# Tuning a nanobody against a bacterial DUF4249 family protein

The starting design was a 113-residue nanobody that sat across several strands and adjoining loops of a bacterial DUF4249 family protein.

Target sequence: MKYLVQLSIVMMFLIHGCVKPPEYSDGLLENIPAVINESDYFSLSILGDNYTDNKEWGLLFSTNPANLLLTTVIVKDVNIAASDSNFLYLINDLGDTVFNAIILNDFIFTSLDSLNVIGNPKKVIFDGKKFTGRLEYQMIINN

Starting nanobody: EVQLVESGGGVVQPGGSLRLSCVASRIISDLNIIAWYRQTPGNQRDWLATIFGRGKTDYADSVKGRFTVSRDNAKNTVYLQMNSLRPEDTALYYCRDQGNNYWGQGTLVTVSS

A model of the two together, with the target as the first chain:
């Protein structure tokens, strides 16, 4: 966690003052979600600048009931109006919402959840309205 | 505490339509996640559709294109519009507040000729 944030900060300093497309901060294009979607790993990264969109991604996890889900959410540099709520949801294979977050300000969240309790993760939803900030959402399937 | 009351169930012919209502005992906020389920005897409840805080919807494949979930916050009500009904849609239909895990008592839908 700390090393990923520190690396991102160093990357920003290294490219600072070079070229004027700020949309390349941390290798992200503004308002274009970057996704890695694998059998044991999911990553969603958003660099938002008044980003309004409703996106979803079907997960490709290979799971069994003994697996654990490690979740990390990092939200930083948030600049949104209080009336412009932004939501992040995780839906399981039974249709239940098993994680939801309202993005209001900067935060870091981690959790470790048993799949026999929360069910099999199936889909991630980002429901954004004028989102300005940086979002990193990662999930890892562990034993 | 929230109480949910379903209504609008009844008997309808195949190909027909029904609109179910889910009325909450207090105002449903944009942060409530309301879902519809159905259950046949001897089976677990099946998820059908969800409406999220700002109106995004999600549907099970079995009902996508035939069912529509909607919300009227002024009436504190969530609706399930069911079109092109089939005999296999016969079930007891429930709404649920997934944020607080409250269930209604259910409303019966029977699709038969």
């Amino acid at each position: 966690m700390k090393y990923l944030v520190q690396l991102s900060i160093v990357m920003m300093f290294l490219i600072h003052g070079c070229v004027k497309p700020p949309e390349y901060s941390d290798g992200l294009l503004e308002n274009i979600p970057a996704v890695i979607n694998e059998s044991d790993y999911f990553s969603l990264s958003i660099l938002g600048d008044n980003y309004t969109d409703n996106k979803e991604w079907g997960l490709l996890f290979s799971t069994n009931p003994a697996n654990l889900l490690l979740t990390t959410v990092i939200v930083k540099d948030v600049n949104i109006a209080a009336s412009d709520s932004n939501f992040l949801y995780l839906i399981n294979d039974l249709g239940d919402t098993v994680f939801n977050a309202i993005i209001l300000n900067d935060f870091i969240f981690t959790s470790l959840d048993s799949l026999n309790v929360i069910g099999n993760p199936k889909k991630v939803i980002f429901d954004g309205k004028k989102f300005t900030g940086r979002l990193e959402y990662q999930m890892i399937i562990n034993n | 505490e929230v109480q949910l009351v379903e209504s609008g169930g009844g008997v309808v012919q195949p190909g027909g339509s029904l609109r179910l209502s889910c009325v909450a005992s207090r105002i449903i906020s944009d942060l409530n996640i309301i879902a519809w389920y159905r259950q046949t005897p001897g089976n677990q409840r099946d998820w059908l559709a969800t409406i999220f805080g700002r109106g995004k919807t999600d549907y099970a494949d079995s009902v996508k294109g035939r069912f529509t979930v909607s919300r009227d916050n002024a009436k504190n009500t969530v609706y399930l519009q069911m079109n092109s009904l089939r005999p296999e849609d016969t079930a007891l239909y429930y709404c649920r507040d997934q944020g607080n895990n409250y269930w209604g008592q259910g409303t019966l839908v029977t699709v038969s000729s």

All structures and outcomes described here came from computer predictions, and none was measured in a laboratory. Residues are numbered sequentially along each chain, not by an antibody scheme.

The binder's Leu31 and Ile33 in CDR1, with Phe52 in CDR2, covered a largely hydrophobic patch that included the target's Phe87, Tyr89, Ile91, Ile102 and Ile125. Nearby, Arg54, Lys56 and Asp58 of CDR2 formed salt bridges with the target's Asp127, Glu56 and Lys123, respectively. The target loop from Gly95 to Thr97 met the binder's framework residues Tyr37 and Trp47 and its CDR3 residues Arg96 and Gln98.

Each variant was built on the best design so far and compared with it.

## Arg96→His

The binder's Arg96, in CDR3, formed a salt bridge with the target's Asp96. Replacing it with histidine was predicted to diminish binding sharply. No reliable pose emerged, so the new contacts were unknown. Histidine is shorter than arginine and mostly uncharged at neutral pH, which probably made it a poor partner for the aspartate.

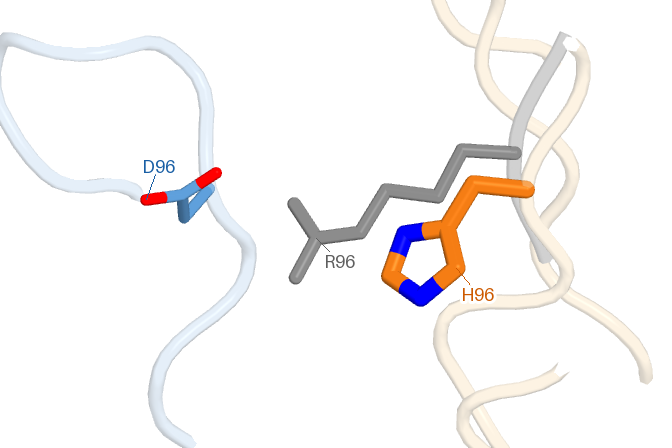
Arg96→His beside the target's Asp96, with the old side chain in gray, the new one in orange and the target in blue. Throughout, dashed lines are the polar contacts of just the one model drawn; the discussion ignores those that don't recur across predictions.

## Arg54→Lys

Lysine replaced Arg54 in CDR2. The arginine had formed a salt bridge with the target's Asp127, hydrogen-bonded to the backbone of Ser85 and Asp127, and rested against Phe87 and Lys129.

Predicted affinity was far lower, and the nanobody could not be placed with confidence. Lysine kept the positive charge, so the site apparently needed more than that. Arginine's longer reach and flat guanidinium group let it donate hydrogen bonds to several partners in a geometry that lysine cannot copy.

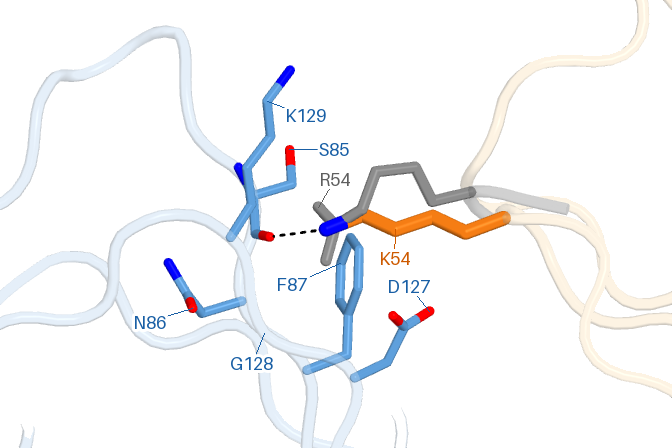
Arg54→Lys among the target's Ser85, Phe87, Asp127 and Lys129.

## Gly55→Asp and Lys56→Leu

This variant put aspartate at position 55 and leucine at position 56 of CDR2. Gly55 had no consistent contact with the target, while Lys56 lay against the target's Asn54 and Ile125 and paired with its Glu56.

Together the mutations were predicted to be strongly deleterious, leaving no dependable model of the complex. Losing the salt bridge, making the loop more negative or removing a flexible glycine could each have mattered in this version of CDR2. The result could not be assigned to either mutation alone.

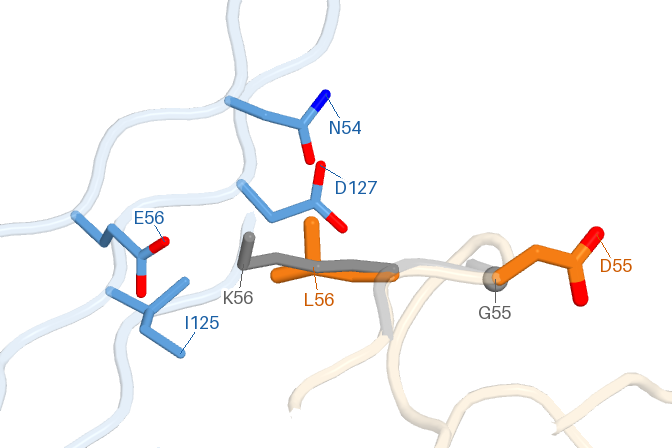
Gly55→Asp and Lys56→Leu with the target's Asn54, Glu56, Ile125 and Asp127.

## Gly53→Pro and Gly55→Asp

Two CDR2 glycines changed together, Gly53 to proline and Gly55 to aspartate. Gly53 had only grazed the target's Tyr89, and Gly55 had no lasting partner.

The pair was predicted to improve binding, and this variant became the best design so far. Pro53 settled against the target's Phe87, while Asp55 made no persistent contact. Proline offers a small nonpolar ring that suits an aromatic neighbor, and it restricts the backbone, so it may also have steadied the loop. This comparison did not separate its contribution from that of Asp55.

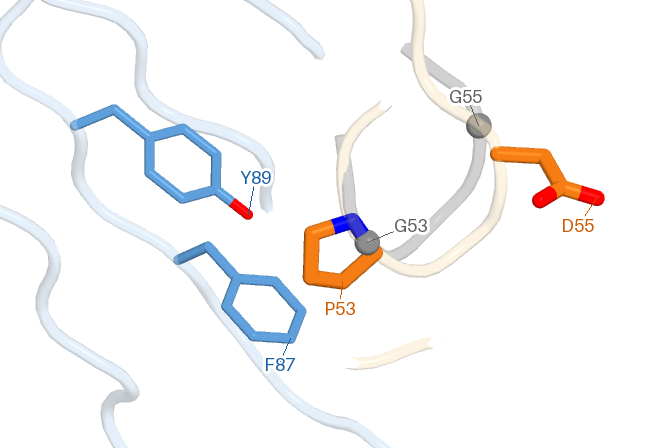
Gly53→Pro and Gly55→Asp with the target's Phe87 and Tyr89.

## Gln98→Asn

Gln98 in CDR3 was shortened to asparagine. The glutamine had leaned on the target's Asp96 and hydrogen-bonded to the backbone of Gly95 and Thr97, as well as to the Thr97 side chain.

This variant was expected to be a weaker binder. Asn98 still touched the target's Thr97 and bonded to its backbone, but the other hydrogen bonds were gone. With one less methylene, the same amide group probably could not reach as much of the target loop.

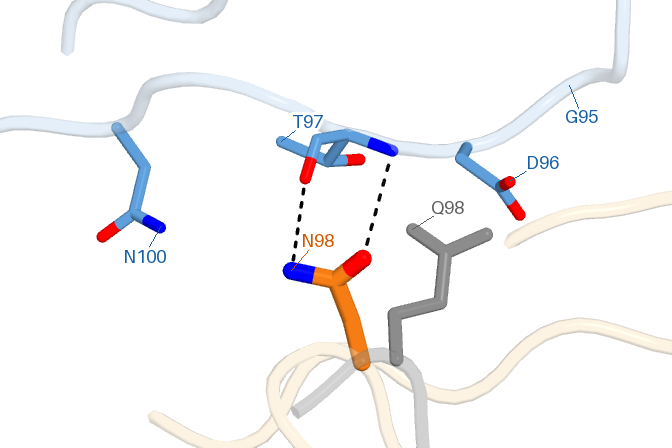
Gln98→Asn near the target's Gly95, Asp96, Thr97 and Asn100.

## Thr50→Tyr and Phe52→Leu

In CDR2, Thr50 became tyrosine and Phe52 became leucine. The threonine had just brushed the target's Gly95, whereas the phenylalanine had pressed against Tyr89 and Ile91.

The combination was predicted to impair binding. Tyr50 reached the target's Ile91 and hydrogen-bonded to Lys123, while Leu52 kept only Tyr89. Elsewhere, the binder's Pro53 gained contact with the target's Tyr89, and Lys56 bonded to the target's Asn54, but Arg54 lost touch with the target's Lys129. The added contacts may have failed to make up for the missing ring at position 52, or the bulky tyrosine may have shifted the loop.

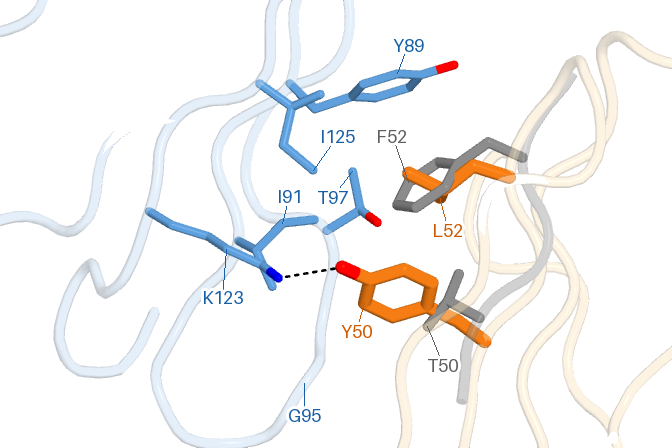
Thr50→Tyr and Phe52→Leu with the target's Tyr89, Ile91, Gly95 and Lys123.

## Lys56→Leu

Leucine replaced Lys56 again, now in a CDR2 carrying Pro53 and Asp55. Here the lysine only skimmed the target's Asn54 and Asp127, and it no longer had its original salt bridge.

The mutation was predicted to boost binding and was carried forward. Leu56 fitted more closely against those same target residues. Leucine can lie along the carbon portions of polar side chains, and it probably filled this space better than a mobile, unpaired lysine.

The new design differed from the earlier Gly55→Asp and Lys56→Leu variant only by Pro53. The proline therefore made a large predicted difference in that setting, a reminder that mutations rejected in one loop can suit a slightly different one.

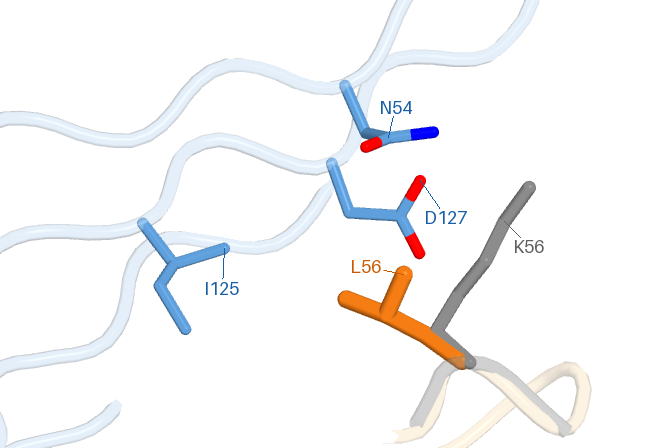
Lys56→Leu beside the target's Asn54, Ile125 and Asp127.

## Ile28→Leu

Ile28 in CDR1, which had no regular contact with the target, was exchanged for its isomer leucine. The mutation was predicted to be neutral and was not kept. Leu28 also stayed clear of the target, so rearranging this side chain presumably changed little at the interface.

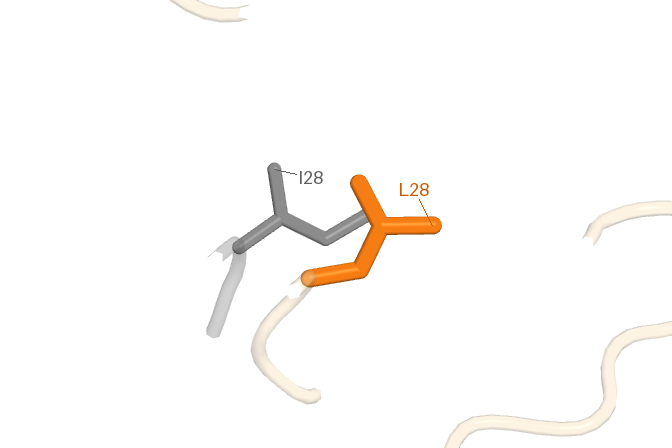
Ile28→Leu in the binder, with no target residue near enough to be drawn.

## Arg54→Phe

Phenylalanine took the place of Arg54 in CDR2. The arginine still held its salt bridge to the target's Asp127, its backbone hydrogen bonds to Ser85 and Asp127, and its contacts with Phe87 and Lys129.

The result was expected to be a much weaker binder, with no trustworthy pose. Phenylalanine offers a flat surface but has neither a charge nor side-chain hydrogen-bond donors. Taken with the lysine variant, this suggested that the site relied on arginine's shape, charge and hydrogen bonding together.

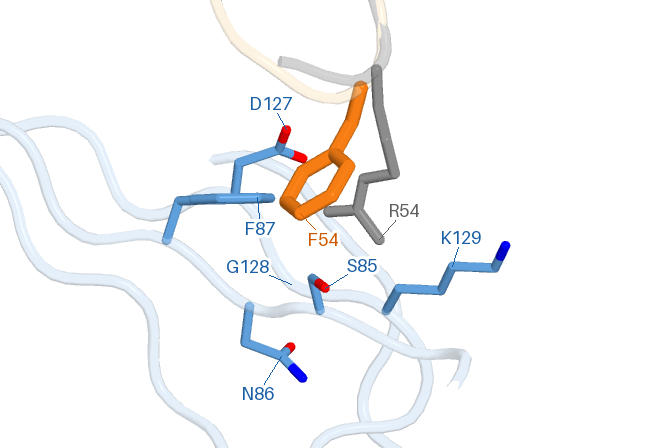
Arg54→Phe, overlaid on the earlier design's pose, with the target's Ser85, Phe87, Asp127 and Lys129.

## Asp58→Tyr

Asp58 in CDR2 was changed to tyrosine. The aspartate had mixed surroundings, forming a salt bridge with the target's Lys123 while sitting near the like charge of its Glu56.

Predicted affinity was lower. Tyr58 hydrogen-bonded to the target's Glu56 and lay against Glu56, Lys123 and Ile125, while the binder's Gln98 lost its contact with the target's Asp96. The salt bridge was probably worth more than the extra packing and the relief of repulsion.

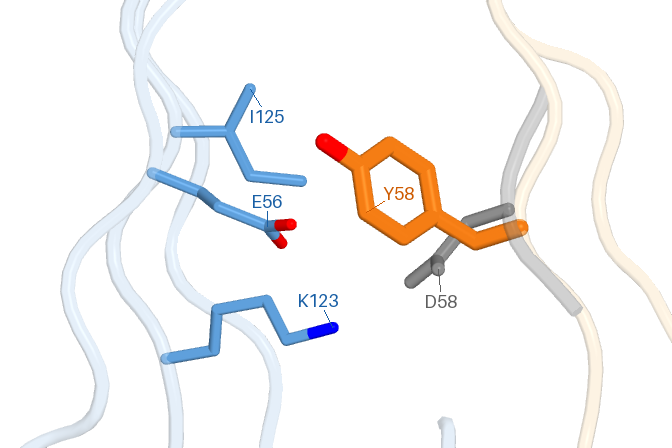
Asp58→Tyr among the target's Glu56, Lys123 and Ile125.

## Pro53→Trp

Pro53, the CDR2 residue resting on the target's Phe87, was replaced with tryptophan. This was predicted to impair binding severely, and the nanobody's position became uncertain. The large indole may not have fitted a space that had accepted glycine and proline, and any backbone restraint from the proline would also have been lost.

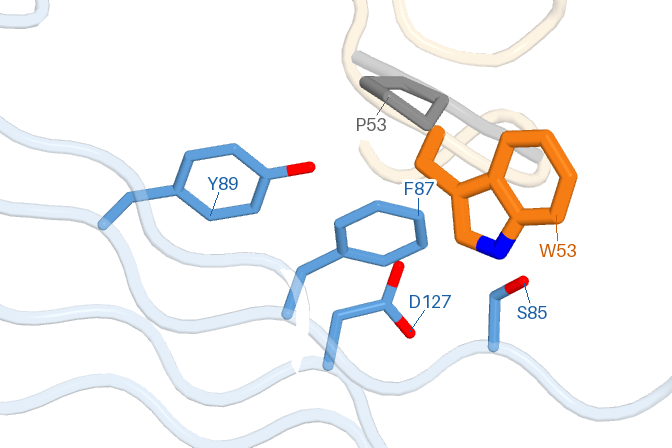
Pro53→Trp near the target's Ser85, Phe87, Tyr89 and Asp127.

## Gln98→Asp and Asn101→Asp

Aspartates replaced both Gln98 and Asn101 in CDR3. In the best design so far, Gln98 lay against the target's Asp96 and Thr97 and bonded to the Thr97 backbone, while Asn101 had no stable target contact.

The double mutation was predicted to diminish binding greatly and gave no convincing bound arrangement. Extra negative charge in a loop facing the target's Asp96 was a plausible cause, although each mutation's share was unknown.

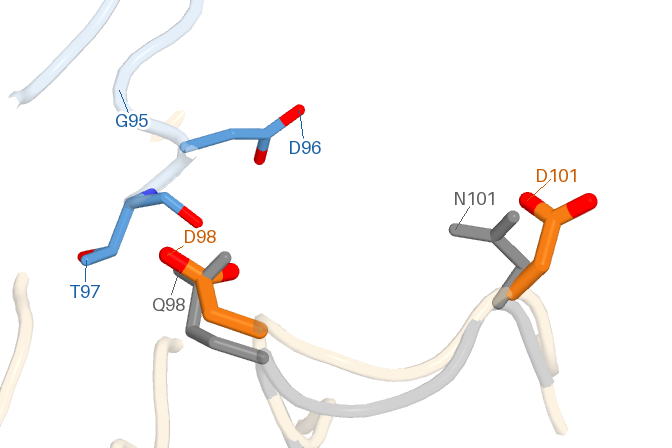
Gln98→Asp and Asn101→Asp, overlaid on the earlier design's pose, with the target's Gly95, Asp96 and Thr97.

## Phe52→Glu and Leu56→Val

Within CDR2, Phe52 became glutamate and Leu56 became valine. Phe52 had covered the target's Tyr89, Ile91 and Ile125, and Leu56 had touched its Asn54 and Asp127.

Predicted affinity was much lower, and no pose was reliable enough to read contacts from. Burying a carboxylate against hydrophobic residues is usually costly, which made Glu52 the likelier cause. The shorter valine was never tested alone and may have contributed.

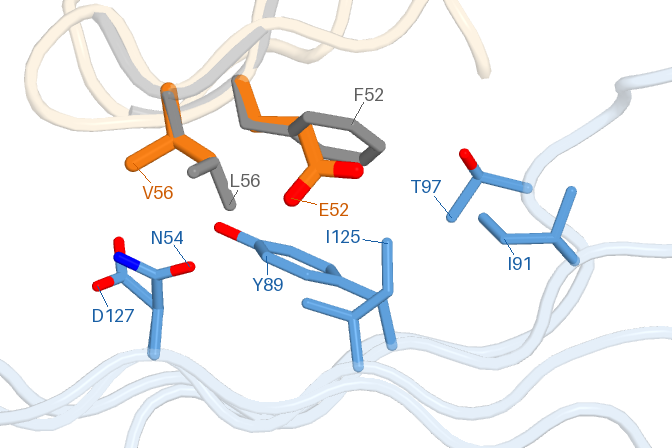
Phe52→Glu and Leu56→Val, overlaid on the earlier design's pose, with the target's Asn54, Tyr89, Ile91, Ile125 and Asp127.

## Gln98→Asp

Aspartate was next placed at CDR3 position 98 alone, removing the glutamine that lay along the target's Asp96 and Thr97.

The mutation was predicted to be deleterious. Asp98 hydrogen-bonded to both the backbone and the side chain of the target's Thr97, but it lost the glutamine's packing. Like asparagine, it was probably too short, and its charge may have been unwelcome near the target's Asp96. The predicted loss was smaller than when Asn101→Asp accompanied it, implying that the second aspartate had done further harm from a position with no steady contact.

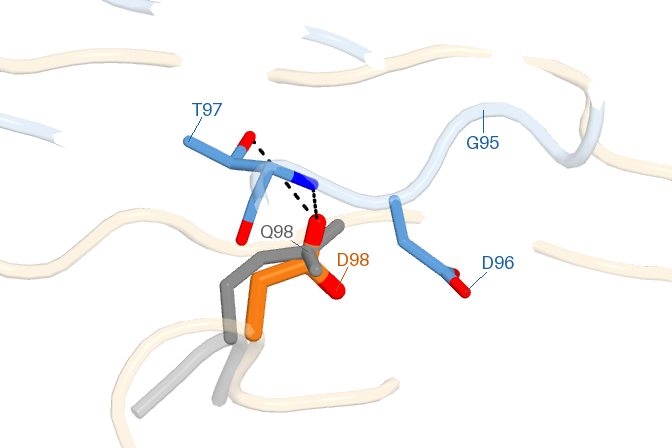
Gln98→Asp beside the target's Gly95, Asp96 and Thr97.

## Phe52→Ile

Isoleucine replaced Phe52, the CDR2 ring that spanned the target's Tyr89, Ile91 and Ile125. This variant was expected to be a far weaker binder, and the complex could not be modelled with confidence. Because the mutation stood alone, it suggested that hydrophobicity was not enough here. A smaller side chain that branches near the backbone probably could not cover the patch as a broad ring did.

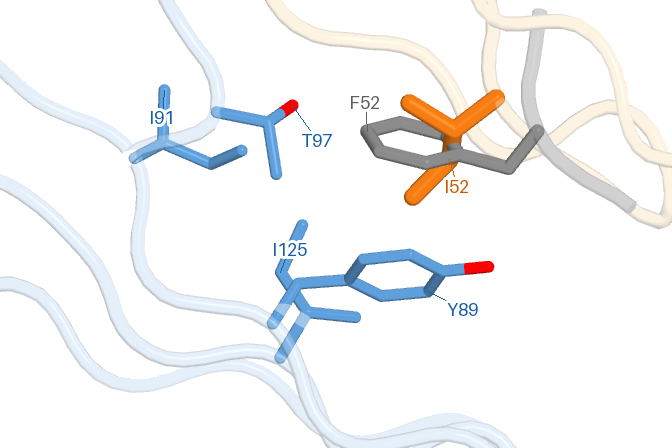
Phe52→Ile with the target's Tyr89, Ile91, Thr97 and Ile125.

## Gly99→Asn

Gly99 in CDR3, which made no sustained contact with the target, became asparagine. The mutation was predicted to be beneficial and joined the best design so far.

Asn99 made only glancing contact with the target's Asn100, and the neighboring Gln98 stopped leaning on the target's Asp96. These contacts did not explain the gain. Replacing glycine may have limited the loop's flexibility, but that remained a guess.

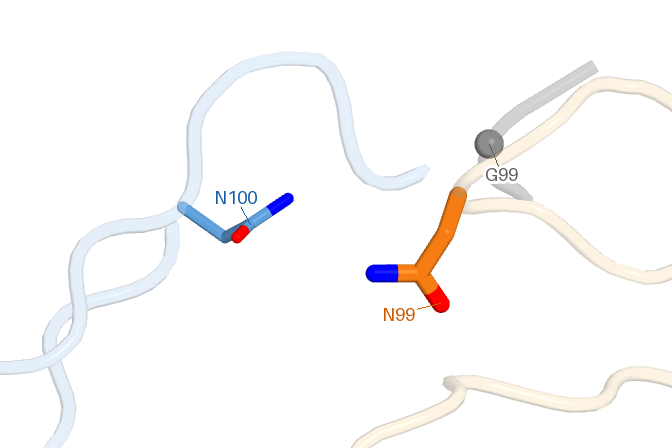
Gly99→Asn near the target's Asn100.

## Phe52→Ser and Arg96→Lys

This variant combined serine at CDR2 position 52 with lysine at CDR3 position 96. Phe52 had sat on the target's Tyr89, Ile91 and Ile125, and Arg96 had paired with the target's Asp96.

The two mutations were predicted to impair binding heavily, and no well-defined pose remained. Small, polar serine probably left the hydrophobic patch uncovered, in line with the other losses seen when Phe52 was replaced. Whether lysine could have served at position 96 was left unresolved.

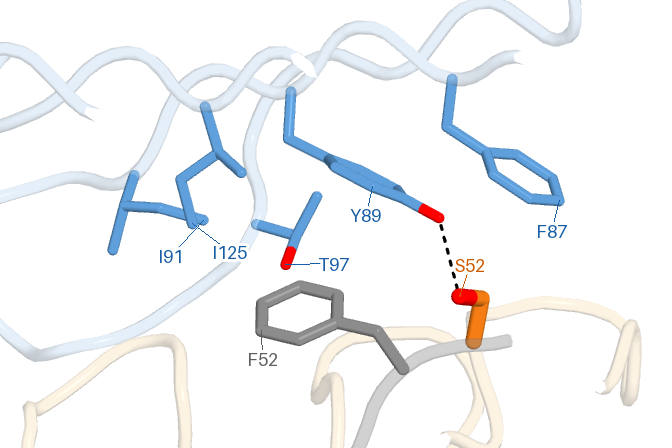
Phe52→Ser with the target's Phe87, Tyr89, Ile91, Thr97 and Ile125.

## Arg96→Tyr

Tyrosine replaced the CDR3 residue Arg96, the salt-bridge partner of the target's Asp96. Predicted affinity was far lower, and the binding mode was uncertain. Tyrosine can donate a hydrogen bond but carries no positive charge. As with histidine, losing the charge pair was the likely reason.

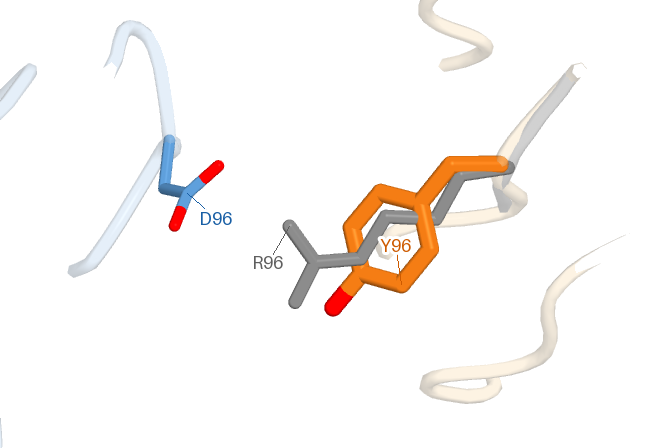
Arg96→Tyr, overlaid on the earlier design's pose, with the target's Asp96.

## The final design

The best design overall carried Gly53→Pro, Gly55→Asp, Lys56→Leu and Gly99→Asn. It was expected to be a much stronger binder than the starting nanobody, and its interface was predicted with confidence.

Final nanobody: EVQLVESGGGVVQPGGSLRLSCVASRIISDLNIIAWYRQTPGNQRDWLATIFPRDLTDYADSVKGRFTVSRDNAKNTVYLQMNSLRPEDTALYYCRDQNNNYWGQGTLVTVSS

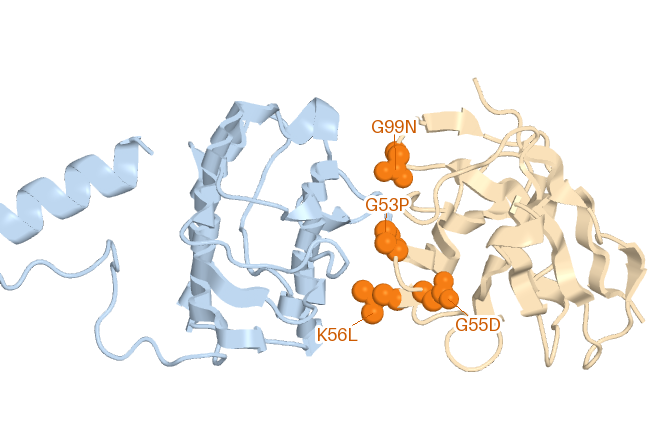
The whole final complex, with the target in pale blue, the binder in pale orange and the side chains that differ from the start as orange spheres.

## What this target wants from a binder

The predictions favored a hydrophobic center flanked by well-matched polar groups. At the center, binder position 52 did best with phenylalanine over the target's Tyr89, Ile91 and Ile125, and position 53 with a compact proline against Phe87. The binder's Leu31, Ile33, Tyr37 and Trp47 made the same contacts in the starting and final designs, but they were never varied.

Around that center, the models preferred arginine at binder position 54 for the target's Asp127 and nearby backbone, and arginine at 96 for the target's Asp96. They also favored aspartate at 58 opposite the target's Lys123, and the long, neutral amide of glutamine at 98 along the target's Gly95 to Thr97 loop. Leucine suited position 56 once Pro53 and Asp55 were present.

The predictions argued against replacing either arginine, removing the ring at 52, putting a bulky residue at 53, shortening the side chain at 98 or adding negative charge to CDR3. New contacts did not reliably compensate for lost ones. The predicted gains came from keeping the main contacts and changing the glycines and loosely engaged residues beside them.